# What a minibinder needs against a Mucoromycotina protein-tyrosine phosphatase

The target is a protein-tyrosine phosphatase from Mucoromycotina.

Target sequence: MPGLPPLIPPFRFAAVEDNVFRGGFPKLRNLRFIKRLHLKTLLSLTPDPLPEEIQQFCNEQDITMIHLKVDKMKEDNIPLTYTRTIVAIQTIIDPTNLPIYIHCLDGSDVIGLVVGCLRKLEMWNTSSAMGEYLR

Starting binder sequence: SLLEEYEAFFRDILAAILSVAIRLIENDDDDDDDDDDELEEELRKAFENLEEFRAFMEEKYEKVKDEDDEESRQYRRLYAQLQRLYKLFRKNR

Modelled complex:
């Protein structure tokens, strides 16, 4: 049995930008990796809050936990999707929340929508109306 | 308070921009139809409002950037959020 515990990132972990990270549901095996991020905020876009063991880790590390309750992605209510996306982006742009880890269950569903919105608007700004205003 | 009013206004502008972005992602239409033109116009109007708000907030920031009271710190914090939003929209990552 290997005696060295590896640093294991959460599933589909990635940096969105400096001090903004995204990925799947954090597990106990991820906590050594997560500790190295020096998080100020952990934003959960999940049906249920974090398990007690993860909450205790966050408390010990002085990580603020924010939970935005979501239903599973199979039958999203469009107005609730917009609200959650807006709150997530507002949280990300507030420098006092950084570094931040944003997660859902598997790292692709709701987080993919938030990141997709940011990327879509970035592409739009580069090629059209926002460029006109920046002139 | 006045600051709360500015924060609400910023939230409304952001909501308008993001709702159009979500509809564009979900309504992936290859044809050039009237729905796409309406979404494009909504987006232009929302960005126009954002730029007007940015210019207003920049003027307020210039008046308070050297002040050391709580209200001035909150203005600077709101302006920093706005600048981060523009940074996110400016570059393809």
């Amino acid at each position: 049995m290997p005696g060295l515990p590896p640093l294991i990132p959460p599933f589909r972990f990635a940096a969105v930008e400096d001090n903004v990270f995204r990925g799947g549901f954090p597990k106990l095996r991820n906590l050594r990796f997560i500790k190295r991020l020096h998080l100020k905020t952990l934003l959960s876009l999940t049906p249920d809050p974090l398990p007690e063991e993860i909450q205790q880790f966050c408390n010990e590390q002085d990580i603020t936990m924010i939970h935005l309750k979501v239903d599973k992605m199979k039958e999203d209510n469009i107005p609730l999707t917009y609200t959650r996306t807006i709150v997530a982006i507002q949280t990300i742009i507030d420098p006092t929340n950084l570094p931040i880890y944003i997660h859902c269950l598997d790292g692709s569903d709701v987080i993919g929508l938030v990141v997709g919105c940011l990327r879509k608007l970035e592409m739009w700004n580069t090629s059209s109306a926002m460029g006109e205003y920046l002139r | 308070s006045l600051l709360e009013e500015y924060e609400a206004f910023f939230r409304d502008i952001l909501a308008a921009i993001l709702s159009v972005a979500i509809r564009l992602i979900e309504n992936d239409d290859d044809d050039d139809d009237d729905d796409d033109d309406e979404l494009e116009e909504e987006l232009r109007k929302a960005f126009e409002n954002l730029e007007e708000f940015r210019a207003f907030m920049e003027e307020k920031y210039e008046k308070v950037k050297d002040e050391d009271d709580e209200e001035s710190r909150q203005y600077r914090r709101l302006y920093a959020q706005l600048q981060r939003l523009y940074k996110l929209f400016r570059k393809n990552r």

Structures and outcomes alike are computed, the outcomes by a model that judges predicted interfaces; nothing here has been measured.

## Where the three helices meet the target

When Leu18 to Arg, Ala80 to Gly and Arg84 to Glu are introduced into the starting design, the complex with the target is predicted to be far weaker. Leu18, on the binder's helix 1, lies against the target's Ile86 and Ile89. Arg84, on helix 3, forms a salt bridge with the target's Glu17, hydrogen-bonds to the backbone of Ile92 and rests against Ile93 and Pro95; nearby Ala80 only grazes Pro95. The model finds no placement it trusts for the variant. Charge is a likely reason: Arg18 would meet oily residues, and Glu84 would face acidic Glu17. The starting design remains the running best.

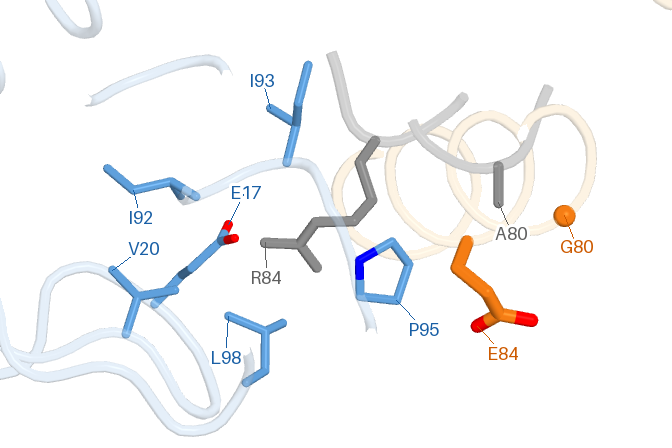
Close-up of Arg84 to Glu and Ala80 to Gly, with the variant laid onto the earlier pose: old side chains gray, new ones orange, and target residues including Glu17, Ile92, Ile93 and Pro95 blue. These views use one predicted model apiece and draw its polar contacts as dashes; some don't hold up in repeat predictions, and the text doesn't count them.

In terms of binding the target, Glu48 to Lys with Phe89 to Met presumably makes the binder superior to the running best. On helix 2, Glu48 touches the target's Tyr133, a contact Lys48 does not keep. On helix 3, Met89 stays against Leu121 as Phe89 did, and its backbone gains a hydrogen bond to Asn125. Elsewhere, Ala21 leaves Leu121, Glu40 leaves Trp124 and Gln81 leaves Ile93. Met is still nonpolar, which may be why it keeps its place on Leu121. Both substitutions are carried forward.

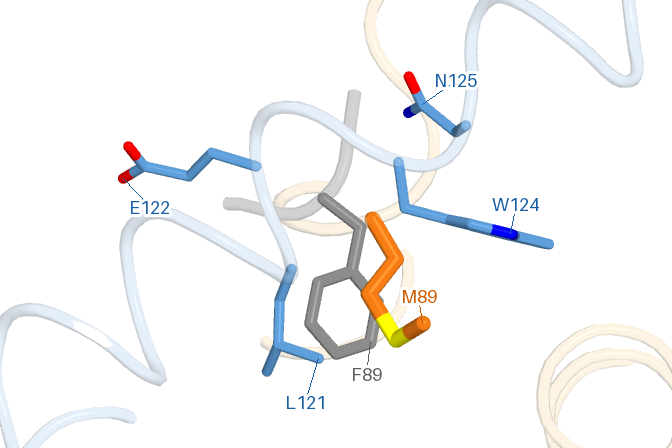
Close-up of Phe89 to Met, with the target's Leu121, Glu122, Trp124 and Asn125.

Due to Arg11 to Leu, Ile25 to Leu and Leu88 to Arg, the interaction is, by prediction, badly undermined. In the running best, Ile25 on helix 1 sits against the target's Gly116, Cys117 and Lys120. Arg11 brushes Gln90, and Leu88 on helix 3 makes slight contact with Glu17, Leu118 and Glu122. Again the variant yields no reliable placement. On charge alone, Arg88 near two acidic residues looks favorable, so the contacts leave this result unexplained. The running best stands.

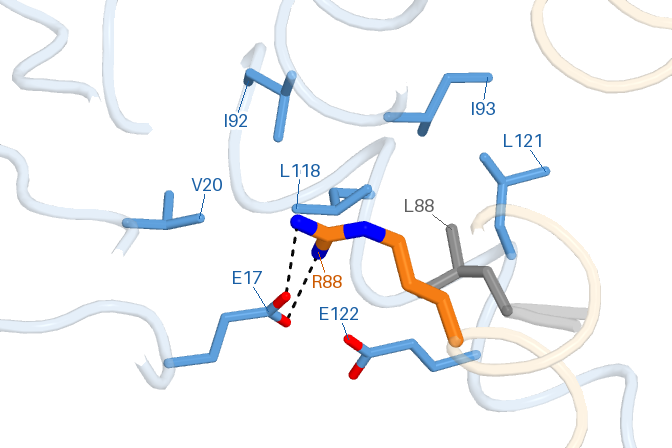
Close-up of Leu88 to Arg, with the target's Glu17, Leu118, Leu121 and Glu122 among the residues drawn.

The thing to know about Glu40 to Pro, Leu43 to Phe and Gln81 to Leu is that together they are predicted to weaken the interaction with the target. Position 40 has no lasting contact before or after, and Phe43 keeps Leu43's place against Trp124. Leu81, on helix 3, holds Asp94 and adds Ile93. Meanwhile Phe10 leaves Ile93, Phe47 leaves Trp124, and Arg84 loses its hydrogen bond to the Ile92 backbone. Ala15's backbone gains one to Tyr82, and Arg44 reaches Tyr133. One possible cost is placing nonpolar Leu81 beside charged Asp94. None of the three is kept.

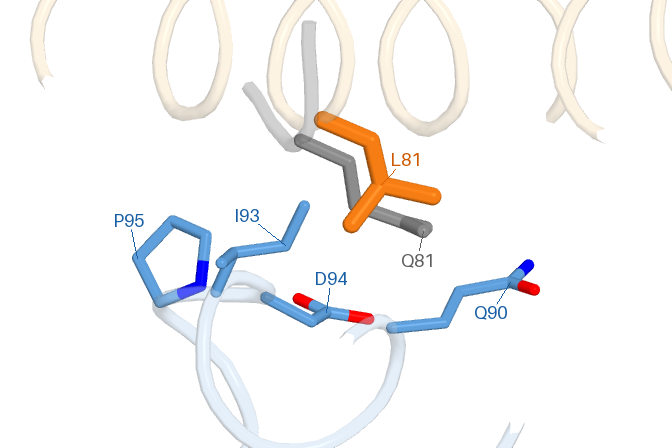
Close-up of Gln81 to Leu, with the target's Gln90, Ile93, Asp94 and Pro95.

Binding of this binder to the target, given Glu41 to Gln and Arg90 to Tyr, is predicted to rise. Position 41, on helix 2, has no steady contact either way. Arg90, late in helix 3, merely brushes the target's Asn125, and Tyr90 makes no lasting contact. The gains lie elsewhere: Arg44 reaches Tyr133, and Lys91 reaches Glu17. The contacts at the changed positions do not explain the improvement. Both substitutions join the running best.

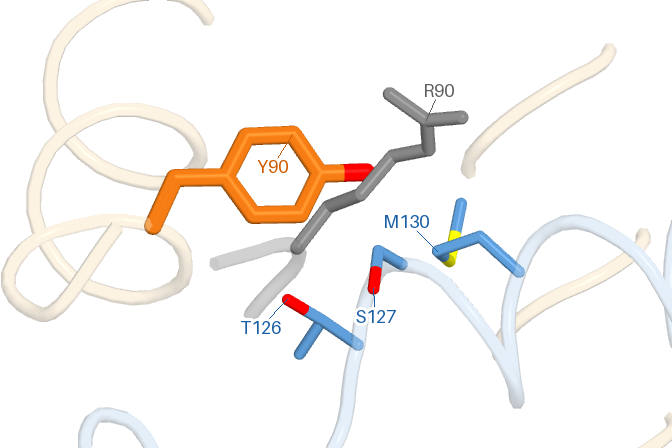
Close-up of Arg90 to Tyr, with the old binder laid onto the new pose and the target's Thr126, Ser127 and Met130.

## Around Ile86 and Ile93

In the event of Arg11 to Gln and Arg84 to Tyr, affinity for the target will probably decrease. Gln11 settles against the target's Gln90, which Arg11 only grazes. Tyr84 keeps Arg84's contacts with Ile93, Pro95 and Leu98 but gives up the hydrogen bond to the Ile92 backbone. Glu26 also leaves Tyr82. Losing that hydrogen bond may matter in this context. The running best is unchanged.

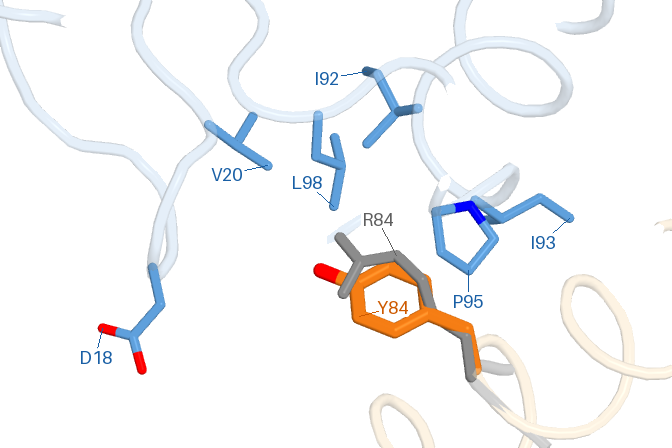
Close-up of Arg84 to Tyr, with the target's Ile92, Ile93, Pro95 and Leu98 among the residues drawn.

When Ala15 to Asp, Leu18 to Val and Ile22 to Leu are introduced, all on helix 1, the complex with the target is predicted to be weaker. Asp15 rests against Ile86, which Ala15 barely reached. Val18 keeps Ile86 and Ile89 but trades Leu121 for Cys117. Leu22 keeps Tyr82, Thr85 and Leu113 while losing Ile86 and Cys117. Gln81 gains Ile93, but Ile17 leaves Trp124 and Ile25 leaves Leu113 and Cys117. A charged Asp15 against oily Ile86 is a plausible cost. The trio is dropped.

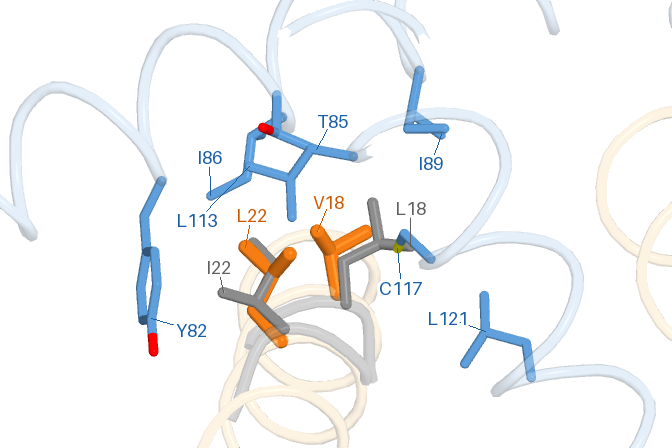
Close-up of Ile22 to Leu and Leu18 to Val, with the target's Tyr82, Thr85, Ile86, Ile89 and Cys117 among the residues drawn.

In terms of binding the target, Leu14 to Ile with Tyr86 to Trp presumably makes the binder far inferior to the running best. Leu14, on helix 1, lies against the target's Gln90; Tyr86, on helix 3, has no steady contact. The variant has no placement the model trusts. Ile is as nonpolar as Leu and similar in size, so the contacts cannot explain so large a loss. Neither substitution is retained.

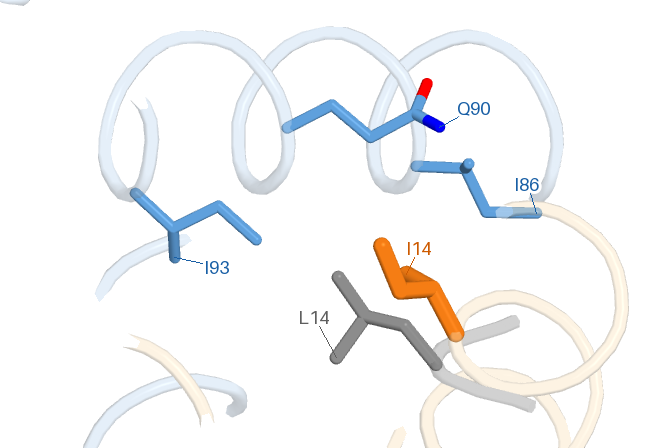
Close-up of Leu14 to Ile, with the target's Ile86, Gln90 and Ile93.

Due to Leu18 to Val, Gln81 to Val and Arg84 to Tyr, the interaction is predicted to be undermined. Val18 keeps Ile86 and gains Thr85 but loses Ile89 and Leu121. Val81 holds Asp94 and adds Ile93. Tyr84 again keeps Ile93, Pro95 and Leu98 without the hydrogen bond to Ile92. Ala15 reaches Ile86 and Ser19 reaches Tyr82, while Ala21 leaves Trp124, Glu26 leaves Tyr82 and Arg44 leaves Tyr133. Replacing polar Gln81 beside Asp94 may contribute. The running best holds.

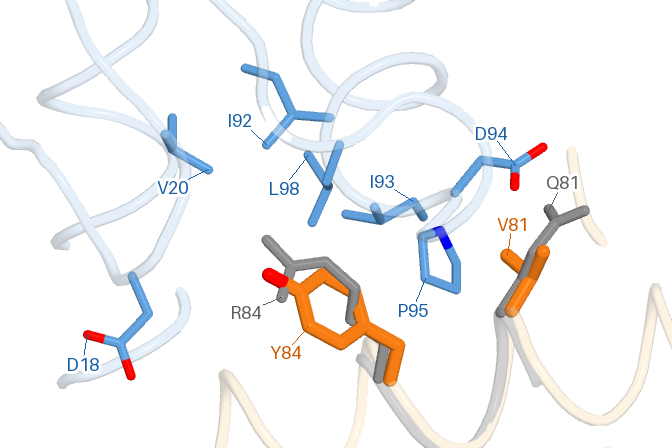
Close-up of Arg84 to Tyr and Gln81 to Val, with the target's Ile92, Ile93, Asp94, Pro95 and Leu98 among the residues drawn.

The thing to know about Ile22 to Leu with Gln81 to Val is that the pair is predicted to weaken the interaction with the target greatly. Leu22 keeps Tyr82, Thr85, Leu113 and Cys117, losing only Ile86. Val81 keeps Asp94 and gains Ile93. Arg11 reaches Gln90, Ala15 reaches Ile86, and Arg84 forms a salt bridge with Glu17; against this, Ile25 leaves Leu113 and Lys91 leaves Glu17. These contacts do not account for the size of the drop. Neither substitution is carried forward.

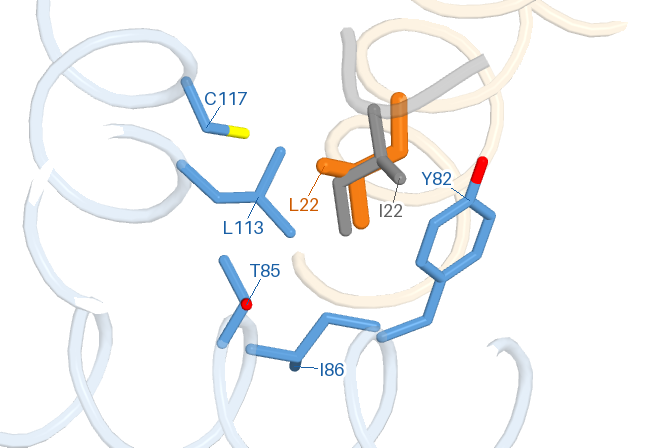
Close-up of Ile22 to Leu, with the target's Tyr82, Thr85, Ile86, Leu113 and Cys117.

## From Asp94 to Met130

Binding of this binder to the target, given Arg77 to His, Gln81 to Ile and Met89 to Tyr, is predicted to drop sharply. On helix 3, Arg77 forms a salt bridge with the target's Asp94 and a hydrogen bond to Thr96; His77 keeps only Asp94, through a hydrogen bond and close contact. Ile81 holds Asp94 and adds Ile93. Tyr89 abandons Leu121 for Asn125 and Leu134. Ile25 also leaves Leu113 and Cys117, and Phe47 leaves Tyr133. The bulkier, more polar Tyr89 may suit Leu121 less well than Met. The running best stays.

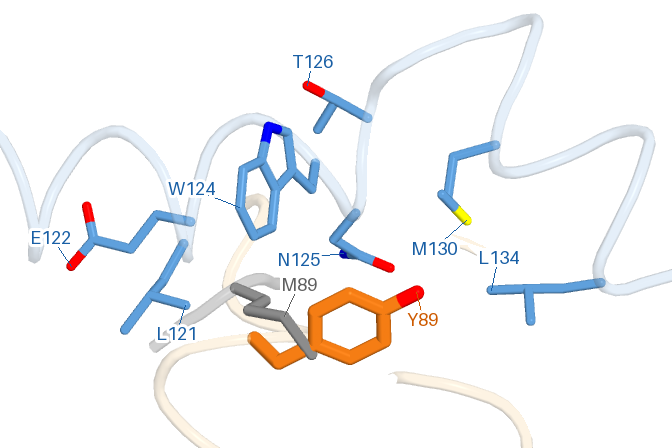
Close-up of Met89 to Tyr, with the target's Leu121, Asn125, Met130 and Leu134 among the residues drawn.

In the event of Leu18 to Val, Asp28 to Tyr and Lys60 to Val, affinity for the target will probably increase. Asp28, near the end of helix 1, has no steady contact, whereas Tyr28 lies against the target's Thr126, Ser127 and Met130. Val18 trades Ile89 and Leu121 for Thr85 while keeping Ile86, and position 60 stays out of contact. The pose shifts: Leu14 and Ile17 reach Leu121 and Ala15 reaches Ile86, while Ile17 and Ala21 leave Trp124 and Glu26 leaves Tyr82. Tyr28's aromatic side chain probably helps, though the trio is untested separately. All three are carried forward.

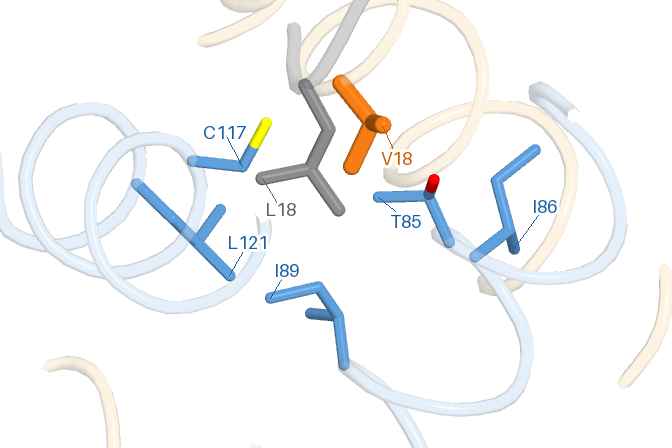
Close-up of Leu18 to Val, with the target's Thr85, Ile86, Ile89, Cys117 and Leu121.

When Ile22 to Leu, Arg77 to His and Arg84 to Tyr are introduced, the complex with the target is predicted to be tighter. Leu22 keeps Tyr82, Thr85 and Cys117. His77 exchanges the salt bridge to Asp94 for a hydrogen bond and gives up Thr96. Tyr84 loses Glu17 and the Ile92 backbone, but holds Pro95 and Leu98 and adds Ile93. Val18 gains Ile89, and Ala80 leaves Pro95. Lys91 now forms a salt bridge with Glu17, which may make up for Arg84's lost charge. All three enter the running best.

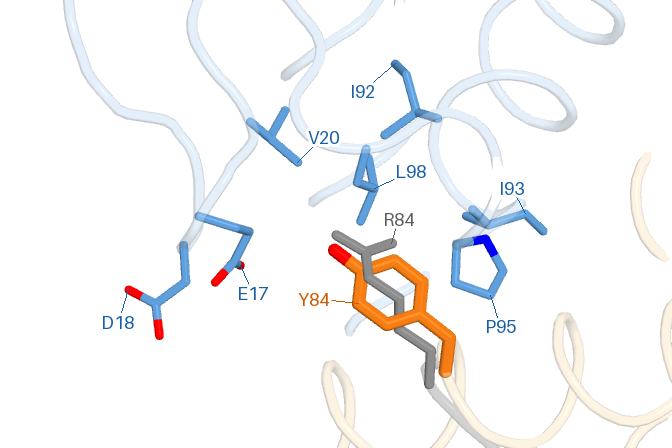
Close-up of Arg84 to Tyr, with the target's Glu17, Ile92, Ile93, Pro95 and Leu98 among the residues drawn.

In terms of binding the target, Tyr6 to Asp, Phe47 to Arg and Glu52 to Ala presumably make the binder far inferior to the running best. Positions 6 and 52 have no steady contact before or after. Phe47, on helix 2, sits against the target's Leu121 and Met123; Arg47 only brushes Trp124 and Asn125. The pose shifts, with Ile17 gaining Trp124, Val18 gaining Cys117 and Ile25 trading Met130 for Lys120, while Leu14 leaves Leu121 and Leu22 leaves Cys117. A charged Arg is probably a poor replacement for Phe on this oily surface. The running best is kept.

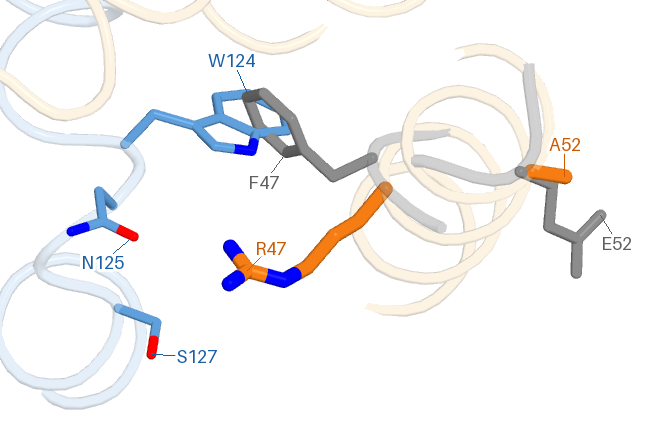
Close-up of Phe47 to Arg and Glu52 to Ala, with the old binder laid onto the new pose and the target's Trp124, Asn125 and Ser127.

## Around Leu121 and Cys117

Due to Phe56 to Glu and Leu85 to Phe, the interaction is, by prediction, badly undermined. Position 56, on helix 2, has no steady contact either way. Leu85, on helix 3, lies against both Ile93 and Leu121, but Phe85 keeps only Leu121. Glu40 gains a hydrogen bond to Thr126, while Leu14 leaves Leu121 and Met89 leaves Glu122. The larger Phe85 may fit this spot less well. Neither substitution is kept.

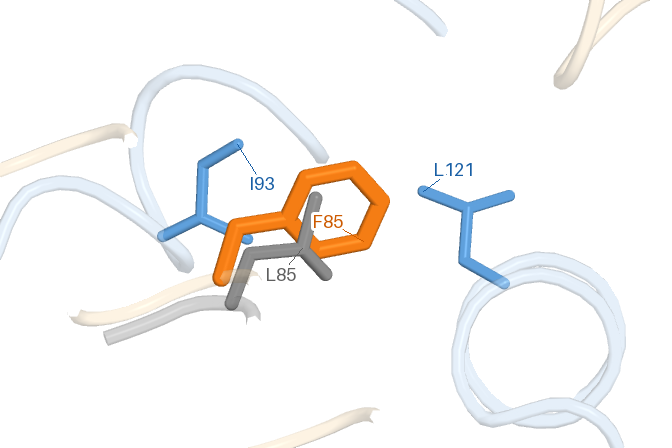
Close-up of Leu85 to Phe, with the target's Ile93 and Leu121.

The thing to know about Ala21 to Gln, Leu85 to Ile and Leu88 to Tyr is that together they are predicted to weaken the interaction with the target greatly. Gln21 keeps Cys117 and Lys120, Ile85 keeps Ile93 and Leu121, and Tyr88 keeps Glu17 and Glu122. Tyr84 even gains a hydrogen bond to Glu17. The losses are elsewhere: Leu14 leaves Ile93, Val18 leaves Ile89 and Ile25 leaves Gly116. Larger side chains at 21 and 88 may disturb the fit. The running best remains.

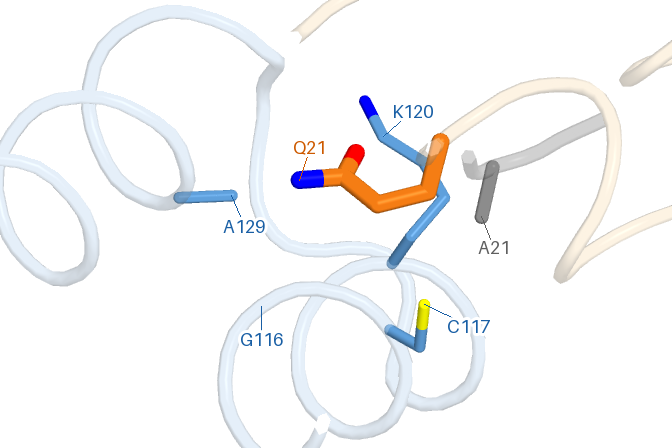
Close-up of Ala21 to Gln, with the target's Gly116, Cys117, Lys120 and Ala129.

Binding of this binder to the target, given Phe47 to Leu and Leu85 to Phe, is predicted to drop sharply. Leu47 gives up Leu121 and Met123 and barely reaches Trp124. Phe85 this time keeps Ile93 and loses Leu121. Leu14 trades Leu121 for Ile89, Val18 gains Cys117 and Ile25 gains Lys120, while Leu88 and Met89 leave Glu122. Leu47 may simply be too small to fill Phe47's place. Neither substitution is carried forward.

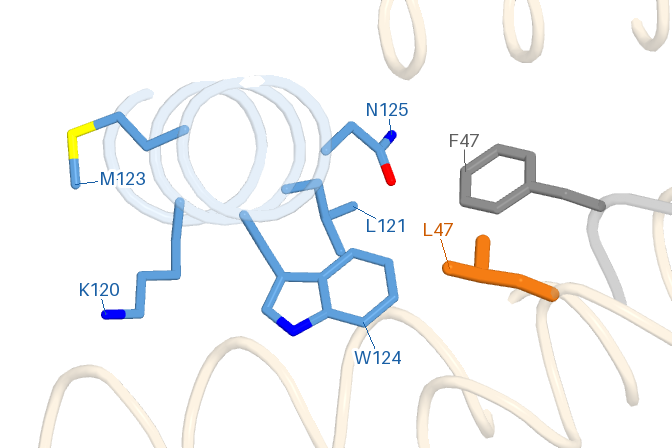
Close-up of Phe47 to Leu, with the target's Lys120, Leu121, Met123, Trp124 and Asn125.

In the event of Phe56 to Glu and Arg93 to Gln, affinity for the target will probably stay about where it is. Neither position has steady contact with the target before or after, which fits the flat result. Because Phe56 to Glu does little harm here, Leu85 to Phe becomes the likelier source of the loss when those two came together. The running best is left as it was.

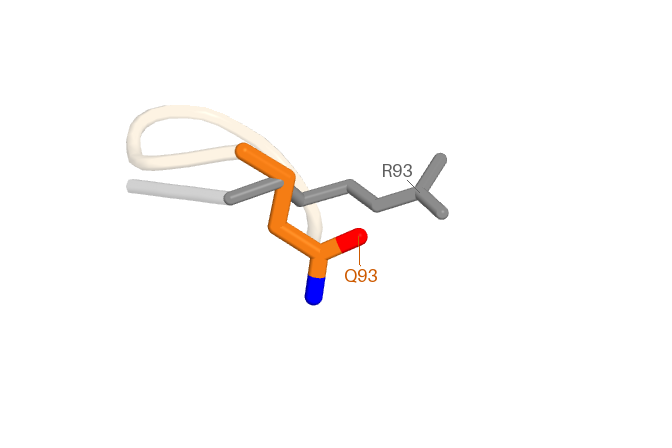
Close-up of Arg93 to Gln, where no target residue is close enough to be drawn.

When Leu22 to Phe, Leu24 to Phe and Tyr28 to Lys are introduced, the complex with the target is predicted to be far weaker. Phe22 keeps Tyr82, Thr85 and Cys117 and adds Leu80, Thr81 and Leu113. Phe24 loses Leu24's slight contact with Lys120 and Thr126, and Lys28 loses Thr126, Ser127 and Met130 altogether. The pose shifts: Val18 leaves Ile89, Ile25 leaves Met130, and Phe47 trades Met123 for Trp124, though Arg93 hydrogen-bonds to the Asn125 backbone. Losing Tyr28's aromatic contact is a plausible cost. The running best stands.

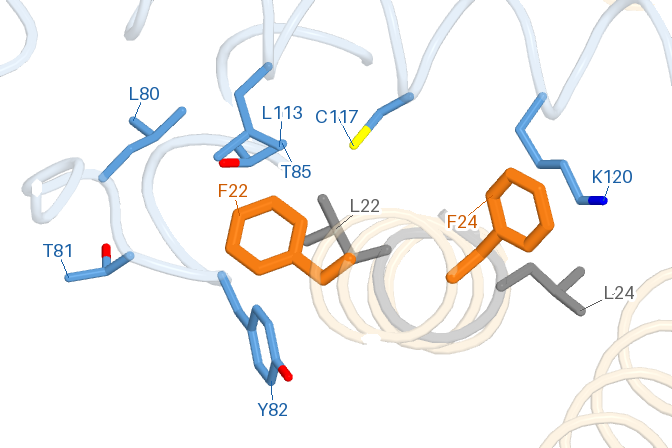
Close-up of Leu22 to Phe and Leu24 to Phe, with the target's Leu80, Thr81, Tyr82, Thr85, Leu113 and Cys117 among the residues drawn.

## The whole interface

The best design overall is the one reached with Ile22 to Leu, Arg77 to His and Arg84 to Tyr, on top of the substitutions carried forward before them. Its predicted binding is far stronger than the starting design's, and the model is confident of its pose.

Final binder sequence: SLLEEYEAFFRDILAAIVSVALRLIENYDDDDDDDDDELEQELRKAFKNLEEFRAFMEEVYEKVKDEDDEESRQYRHLYAQLQYLYKLMYKNR

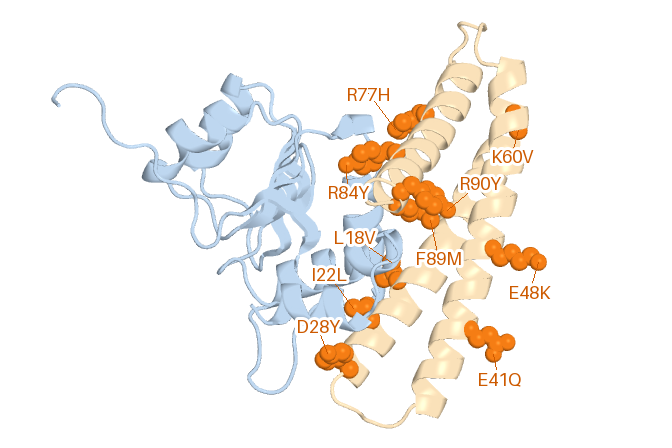
The whole final complex, with the target pale blue, the binder pale orange, and the side chains that differ from the start shown as orange spheres.

## What this target wants from a binder

The predictions favor a nonpolar helix 1, with Leu14, Ala15, Val18, Leu22 and Ile25 set along the target's Ile86, Ile93, Cys117 and their neighbors. Charge at 15 or 18 appears only in losing designs. Shape seems to matter too, but Val18 and Leu22 each occur in both weaker and stronger designs, so their value depends on their companions. Tyr28 is favored near Met130, with Asp and Lys making no steady contact there.

On helices 2 and 3, the predictions favor Phe47, Leu85 and Met89 around Leu121. Neither Arg nor Leu replaces Phe47 well, and every design that changes Leu85 loses, though always alongside another substitution. Leu88 is also best left alone.

Near Asp94, a polar side chain at 81 is the safer choice: Leu, Val and Ile each gain Ile93, yet all appear in weaker designs. His77 and Tyr84 work in the final combination but not in every earlier one, so they are best treated as partners rather than as improvements on their own. Lys91 offers a positive charge for Glu17; a negative one at 84 is best avoided. Finally, added contacts alone are a poor guide, since several designs gain them and are still predicted to bind less well.